# Fitting a nanobody to a charged helical surface on Mmf2

Where greasy side chains lie among charged ones, a binder has to cover hydrocarbon without stranding a charge away from water. That is the problem posed by this largely helical site on mitochondrial protein Mmf2 from Agaricomycotina. The structures and binding effects described here all come from computation, and none has been measured.

The target sequence, possibly one domain of the protein: MKTILNAPDAVPPLPAFSHATVCNGMVYVSGSIGCDKSYKIVGDIKEQTRASVENLRKVLQAAGSDLEHIVKANVYLTNMNDFPLMSEAYLEYFPGKPPARTCIGVAALPLGASVEIECIAEKP

The starting binder, a 121-residue nanobody: QVQLVESGGGLVQAGGSLRLSCAASGFTGPPGFARWYRQAPGKEREWVAAINRDGDRTYYADSVKGRFTISRDNAKNTVYLQMNSLKPEDTAVYYCNVYDFPGPGIEDEYWGQGTQVTVSA

Predicted structure:
């Protein structure tokens, strides 16, 4: 059974998507750009990465999951030269053993963001 | 060439303290994201603590929280692990680990050779 979920404390979803879909014990989380709750892009690539992962955490926690249960993350950068600093900030949230990850460069992200991250997690 | 050299291990009584050092050389700047791991005989290597490049964020495994402190001195390219209130189950070889990100899509990982910590009852 598929359940649609929106986390009240996360960056509000826009009309075309929900924060997550929960199905068969898995949590599929919409991409988060590095912004605040007002959709204002926050700071440099490290701060945007932290803001993106913190938003994913809020959505996962609302689904009864957490960052430690992520099985796959996808990272999208508008400039691959940001990869080193993005990866350092990203690892702050996975200090032990990080999950599977794909990182690619894209032409643009919403609102001029430098990074967007989406993930899939287990529901414990 | 990049090298990580641990020191400061030894034999200590339960309840005692030790300070481990990991001297990093061969990096063009401060070593990147750094970790301590440990491995007891017959067990898998387990993560203990981590610190980011700037030193402003630190992380601990639950088994060591409140007893161990990770720190770094980027002027000396050295990472430290202060171990207090040591228990016999802390007995292990302790390894320094560094992840570095030298360029787009490039990740490097380095390990030291380890230093033995033995905690007697």
């Amino acid at each position: 059974m598929k359940t649609i979920l929106n986390a009240p404390d996360a960056v509000p979803p826009l009309p075309a998507f929900s924060h997550a879909t929960v199905c068969n014990g898995m949590v599929y989380v919409s991409g988060s750009i590095g912004c605040d709750k007002s959709y204002k892009i926050v700071g440099d690539i490290k701060e945007q990465t932290r803001a993106s992962v913190e938003n994913l955490r809020k959505v996962l926690q609302a689904a009864g999951s957490d960052l430690e249960h992520i099985v796959k993350a996808n990272v999208y950068l508008t400039n691959m030269n940001d990869f080193p600093l993005m990866s350092e900030a990203y690892l702050e949230y996975f200090p032990g053993k990080p999950p599977a990850r794909t990182c690619i460069g894209v032409a643009a992200l919403p609102l001029g963001a430098s990074v967007e991250i989406e993930c899939i997690a287990e529901k414990p | 060439q990049v090298q990580l050299v641990e020191s400061g291990g030894g034999l200590v009584q339960a309840g005692g303290s030790l300070r481990l050092s990991c001297a990093a050389s061969g990096f063009t700047g401060p070593p990147g994201f750094a970790r301590w791991y440990r491995q007891a005989p017959g067990k898998e290597r387990e993560w203990v603590a981590a610190i980011n490049r700037d030193g402003d964020r630190t992380y601990y495994a639950d088994s060591v929280k409140g007893r161990f402190t990770i720190s770094r001195d980027n002027a000396k390219n050295t990472v430290y692990l202060q171990m207090n209130s040591l228990k016999p189950e802390d007995t292990a070889v302790y390894y320094c680990n560094v992840y570095d990100f030298p360029g787009p899509g490039i990740e490097d990982e380095y390990w030291g050779q380890g230093t033995q910590v033995t905690v007697s009852a």

Numbering runs sequentially along each chain, without an antibody scheme. The target offers nonpolar M80, F83, P84 and L91, acidic E88 and E92, basic K46, R50 and R101, and a loop containing P95 and G96. Each trial makes substitutions in the best design so far and is compared with it.

## Trial 1: G105I

G105I is predicted to bind far worse. The binder's G105, in CDR3, only grazes target M80 and F83, and with isoleucine there the model cannot place the binder reliably. The loop may need glycine's small size or its backbone freedom.

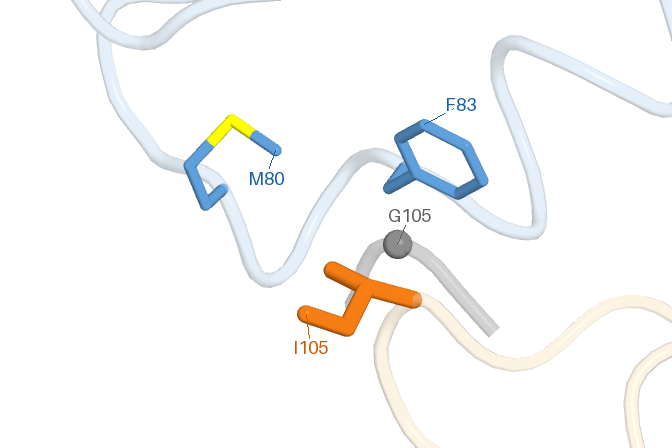
G105I beside target M80 and F83, with the old side chain in gray, the new one in orange and target residues in blue. The close-ups each come from a single predicted structure, whose polar contacts are dashed; the text goes by what most predictions agree on, which may be fewer bonds.

## Trial 2: P104W

With P104W, predicted affinity falls. The CDR3 proline rests against target M80 and N81, while tryptophan reaches only M80. Binder R35 gains a hydrogen bond to the target's G96 backbone, but this apparently does not make up for the poorer local fit.

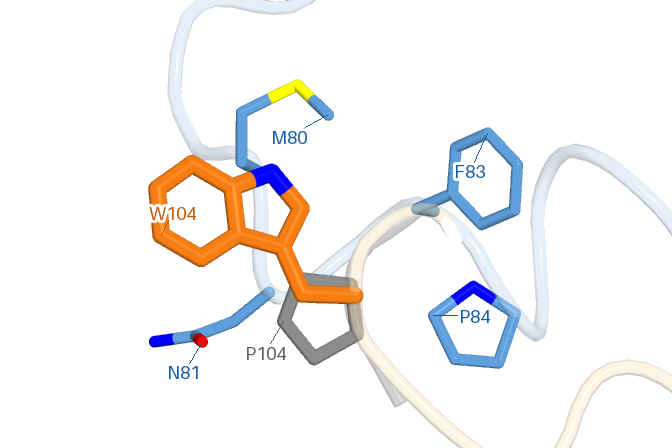
P104W with target M80, N81, F83 and P84.

## Trial 3: G105V

Predicted affinity drops sharply with G105V. Glycine's light contact with target M80 and F83 again gives way to an uncertain pose. Valine and isoleucine both branch close to the backbone, so either crowding or restricted loop geometry could be responsible.

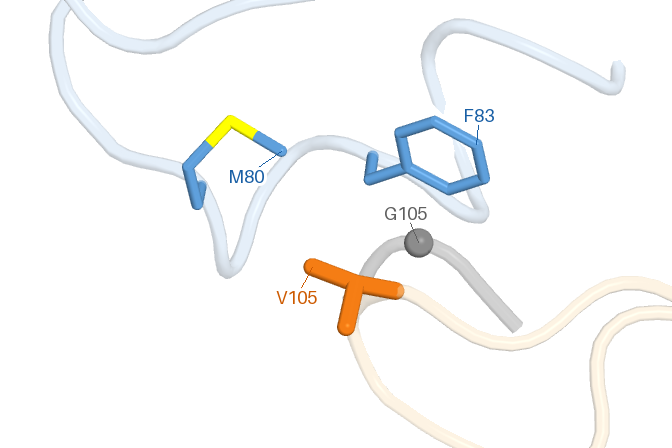
G105V near target M80 and F83.

## Trial 4: R53N + F101V

The R53N + F101V design is predicted to bind worse. In CDR2, asparagine stays against target E88 but trades arginine's salt bridge for a hydrogen bond. In CDR3, phenylalanine spans target P84, S87, E88 and L91, whereas valine reaches just F83 and P84. Either change could account for the decline.

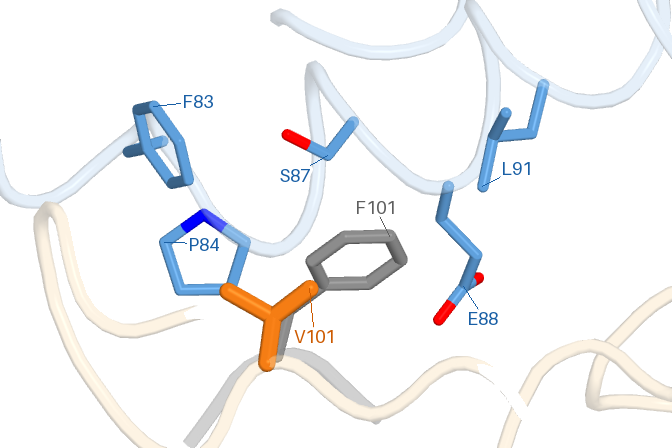
F101V with target F83, P84, S87, E88 and L91.

## Trial 5: F33Y + F101E

F33Y + F101E brings a large fall in predicted affinity. Binder F33, in CDR1, lies against target L91, E92 and P95, and F101 covers the neighboring stretch of helix. No trustworthy pose emerges once both change. Adding a hydroxyl and a carboxylate to these contacts may be costly, especially beside the negative E88.

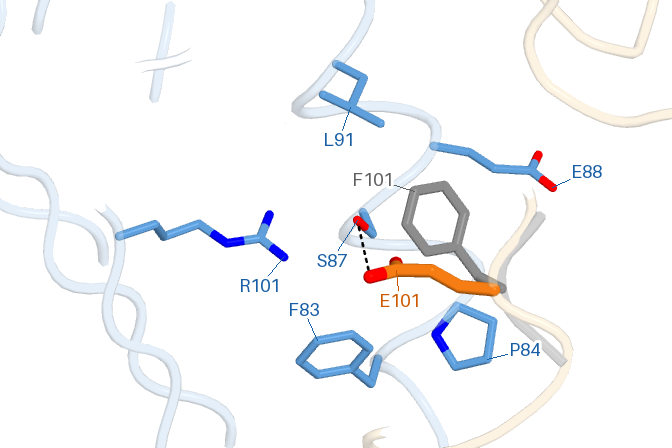
F101E with target F83, P84, S87, E88, L91 and R101.

## Trial 6: R35Q

R35Q is predicted to bind better. The CDR1 arginine hydrogen-bonds to the backbone of target P95, and glutamine bonds to that of G96 instead. Binder F33 also loses its contact with target E92. A shorter, neutral side chain may suit this loop because it can bond to backbone without burying a charge. R35Q is carried forward.

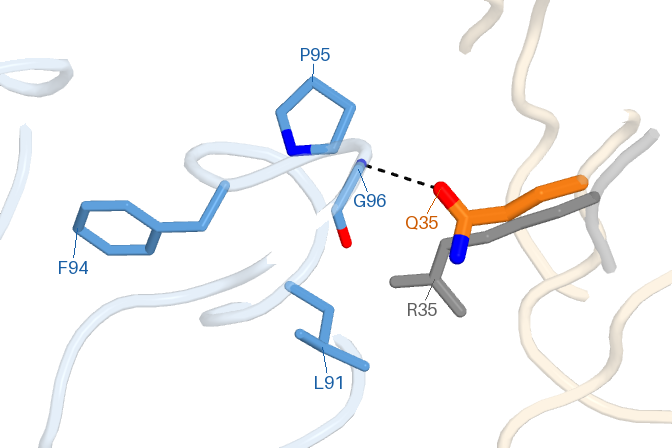
R35Q with target L91, F94, P95 and G96.

## Trial 7: N52S

N52S lowers predicted affinity. The CDR2 asparagine donates a hydrogen bond to target E92, which the shorter serine hardly reaches. Binder D56 also ends up near E92, so the glutamate appears to exchange a partner for a repelling neighbor.

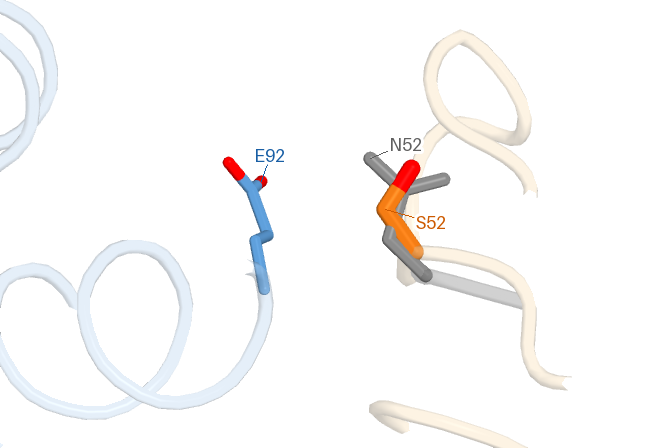
N52S beside target E92.

## Trial 8: R57Y + I106M

Together, R57Y + I106M are predicted to bind worse. Binder R57, in CDR2, forms a salt bridge with target E92 while lying against the like-charged R50. Tyrosine keeps only an uncharged contact with E92, and binder D56 again approaches that glutamate. In CDR3, either residue at 106 merely brushes target F83. The lost salt bridge is the likelier cause, though it is not tested alone.

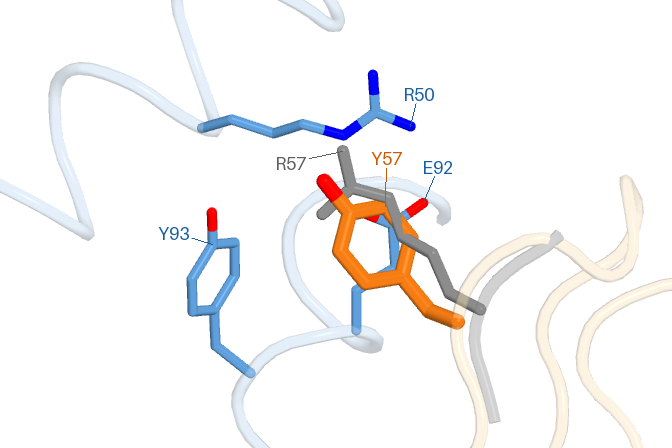
R57Y with target R50, E92 and Y93.

## Trial 9: R53G + F101I

Predicted affinity falls steeply with R53G + F101I. Glycine removes the side chain that pairs with target E88, and isoleucine replaces the flat ring lying between P84 and L91. The resulting pose is too uncertain to show which change matters more.

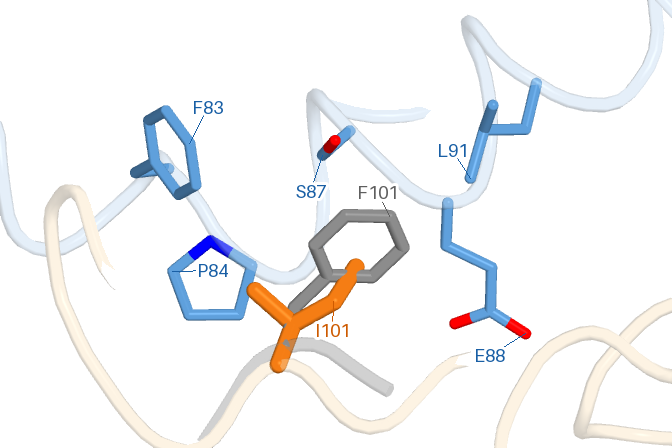
F101I with target F83, P84, S87, E88 and L91.

## Trial 10: Y59F + F101M

Y59F + F101M is predicted to bind worse. Without its hydroxyl, CDR2 position 59 loses a hydrogen bond to the backbone of target E92. It still touches E92 but no longer P95. Methionine reaches the same target residues as F101, and binder F33 regains E92. The contacts point toward position 59, although methionine could also fit less snugly than a ring.

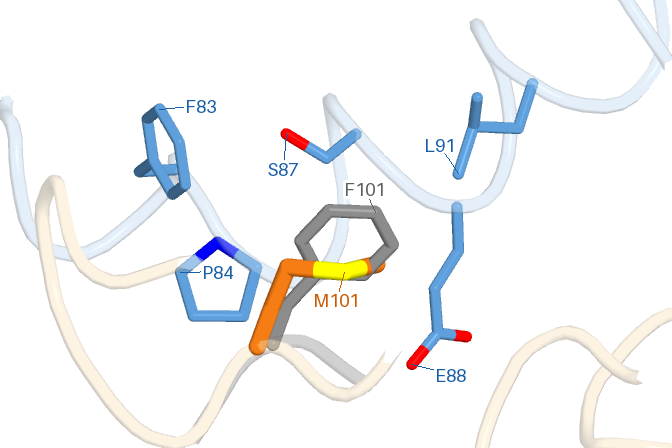
F101M with target F83, P84, S87, E88 and L91.

## Trial 11: P104R + E107D

With P104R + E107D, the design is predicted to bind far worse. Arginine replaces proline's fit against target M80 and N81 with a hydrogen bond to N81. Further along CDR3, E107 lies against target F83 and forms a salt bridge with R101. Aspartate, one carbon shorter, loses the bridge and most of the F83 contact. A new contact between framework Y37 and target G96 apparently cannot offset these losses.

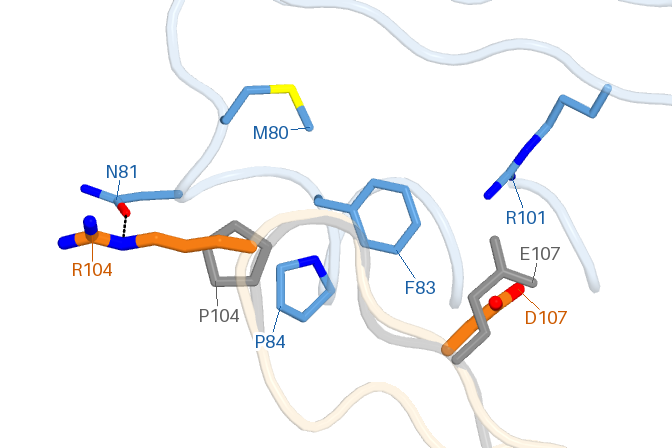
P104R + E107D with target M80, N81, F83, P84 and R101.

## Trial 12: Y59R

Predicted affinity rises with Y59R. Arginine keeps tyrosine's hydrogen bond to the target's E92 backbone and its contact with P95, while no longer lying against E92. The contacts alone do not explain the gain, though a positive charge may be welcome near this acidic helix. Y59R joins R35Q in the best design so far.

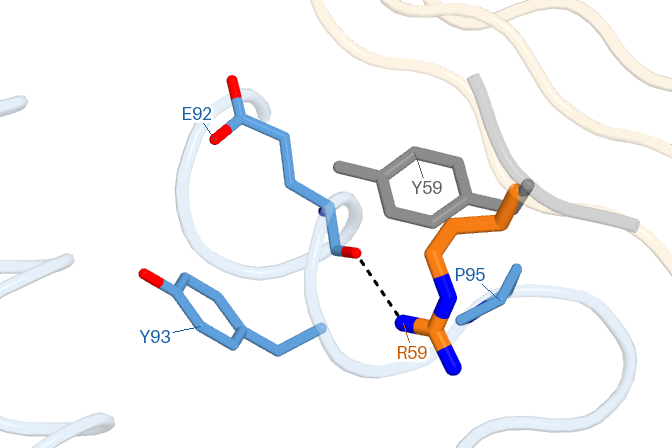
Y59R with target E92, Y93 and P95.

## Trial 13: F33L + R57P

F33L + R57P is predicted to bind much worse. Leucine keeps target L91 but loses P95, and proline touches E92 without arginine's salt bridge or its contact with R50. Binder Q35 and W47 also let go of target G96, and R59 of P95. Although binder Y37 now meets G96 and N52 bonds to K46, the pattern suggests a loosened hold on the target loop.

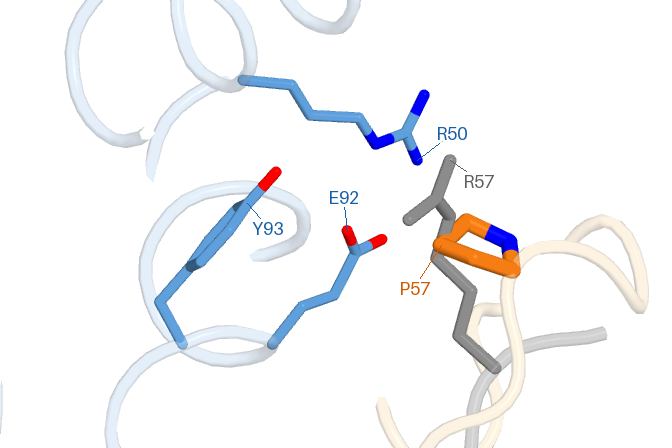
R57P with target R50, E92 and Y93.

## Trial 14: D54E + Y99I

D54E + Y99I is predicted to bind better. In CDR2, glutamate preserves the salt bridge with target K46, while coming near the like-charged E88 and E92. In CDR3, isoleucine takes over tyrosine's contact with target L91, a natural pairing of hydrocarbons. Binder R59 gains a hydrogen bond to the target's Y93 backbone. Neither substitution can be credited separately, and both are kept.

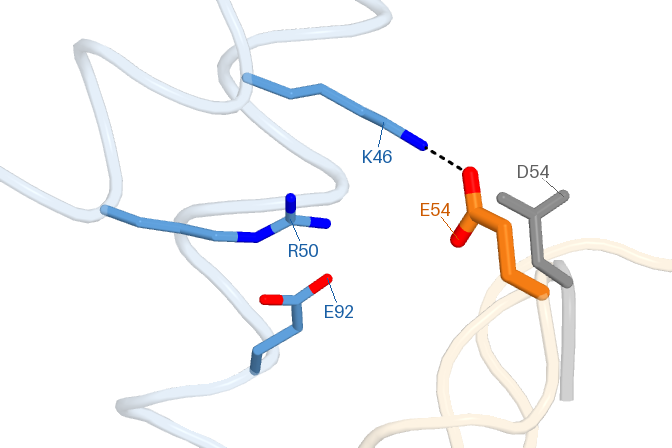
D54E with target K46, R50 and E92.

## Trial 15: E54Q + F101N

With E54Q + F101N, predicted affinity falls. Glutamine relieves the repulsion near target E88 and E92 but reduces the K46 salt bridge to a hydrogen bond. Asparagine retains target P84 and bonds to S87, as binder E107 now does too, but leaves E88 and L91. The new polar contacts seem insufficient to replace a charge pair and a broad nonpolar face.

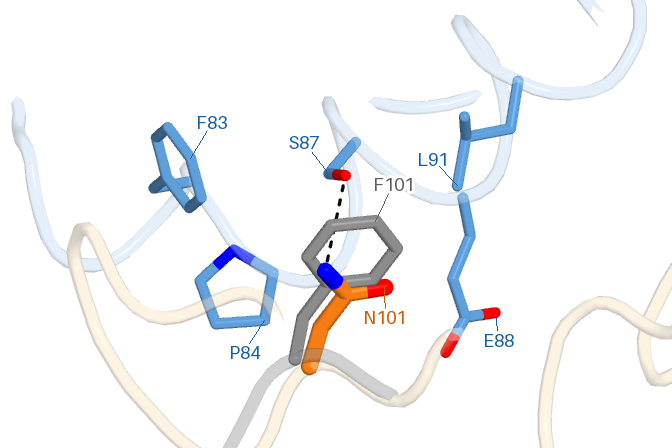
F101N with target F83, P84, S87, E88 and L91.

## The final design

The best design overall comes from trial 14 and carries R35Q + D54E + Y59R + Y99I. It is predicted to bind far better than the start, with a confidently modelled interface.

Its sequence: QVQLVESGGGLVQAGGSLRLSCAASGFTGPPGFAQWYRQAPGKEREWVAAINREGDRTRYADSVKGRFTISRDNAKNTVYLQMNSLKPEDTAVYYCNVIDFPGPGIEDEYWGQGTQVTVSA

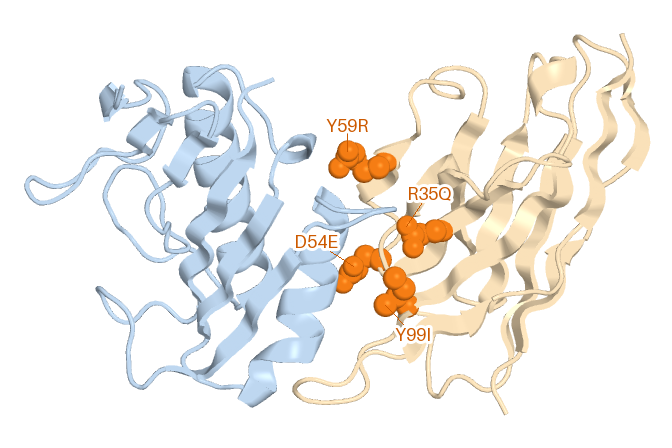
The final complex, with the target in pale blue, the binder in pale orange and side chains that differ from the start as orange spheres.

## What this target wants

The predictions favor a nonpolar center, with binder F101 along the helix from P84 to L91, I99 against L91, and F33 over L91, E92 and P95. Every design replacing either phenylalanine has lower predicted affinity, though each also carries a second substitution.

At the target's P95 and G96 loop, they favor neutral Q35 bonding to backbone, supported in the final model by Y37, W47 and A50. Nearby, arginine is preferred to tyrosine at binder position 59, where it bonds to the target's Y93 backbone.

Around this center, the favored side chains match charges and have the length to reach them. Binder R53 pairs with target E88, N52 and R57 with E92, E54 with K46, and E107 with R101. Of these, only N52 is tested alone.

Finally, the predictions favor keeping P104 and G105 in CDR3. They weigh against tryptophan at 104 and, strongly, against branched side chains at 105, and they discourage shortening or neutralizing the partners of the target's charges.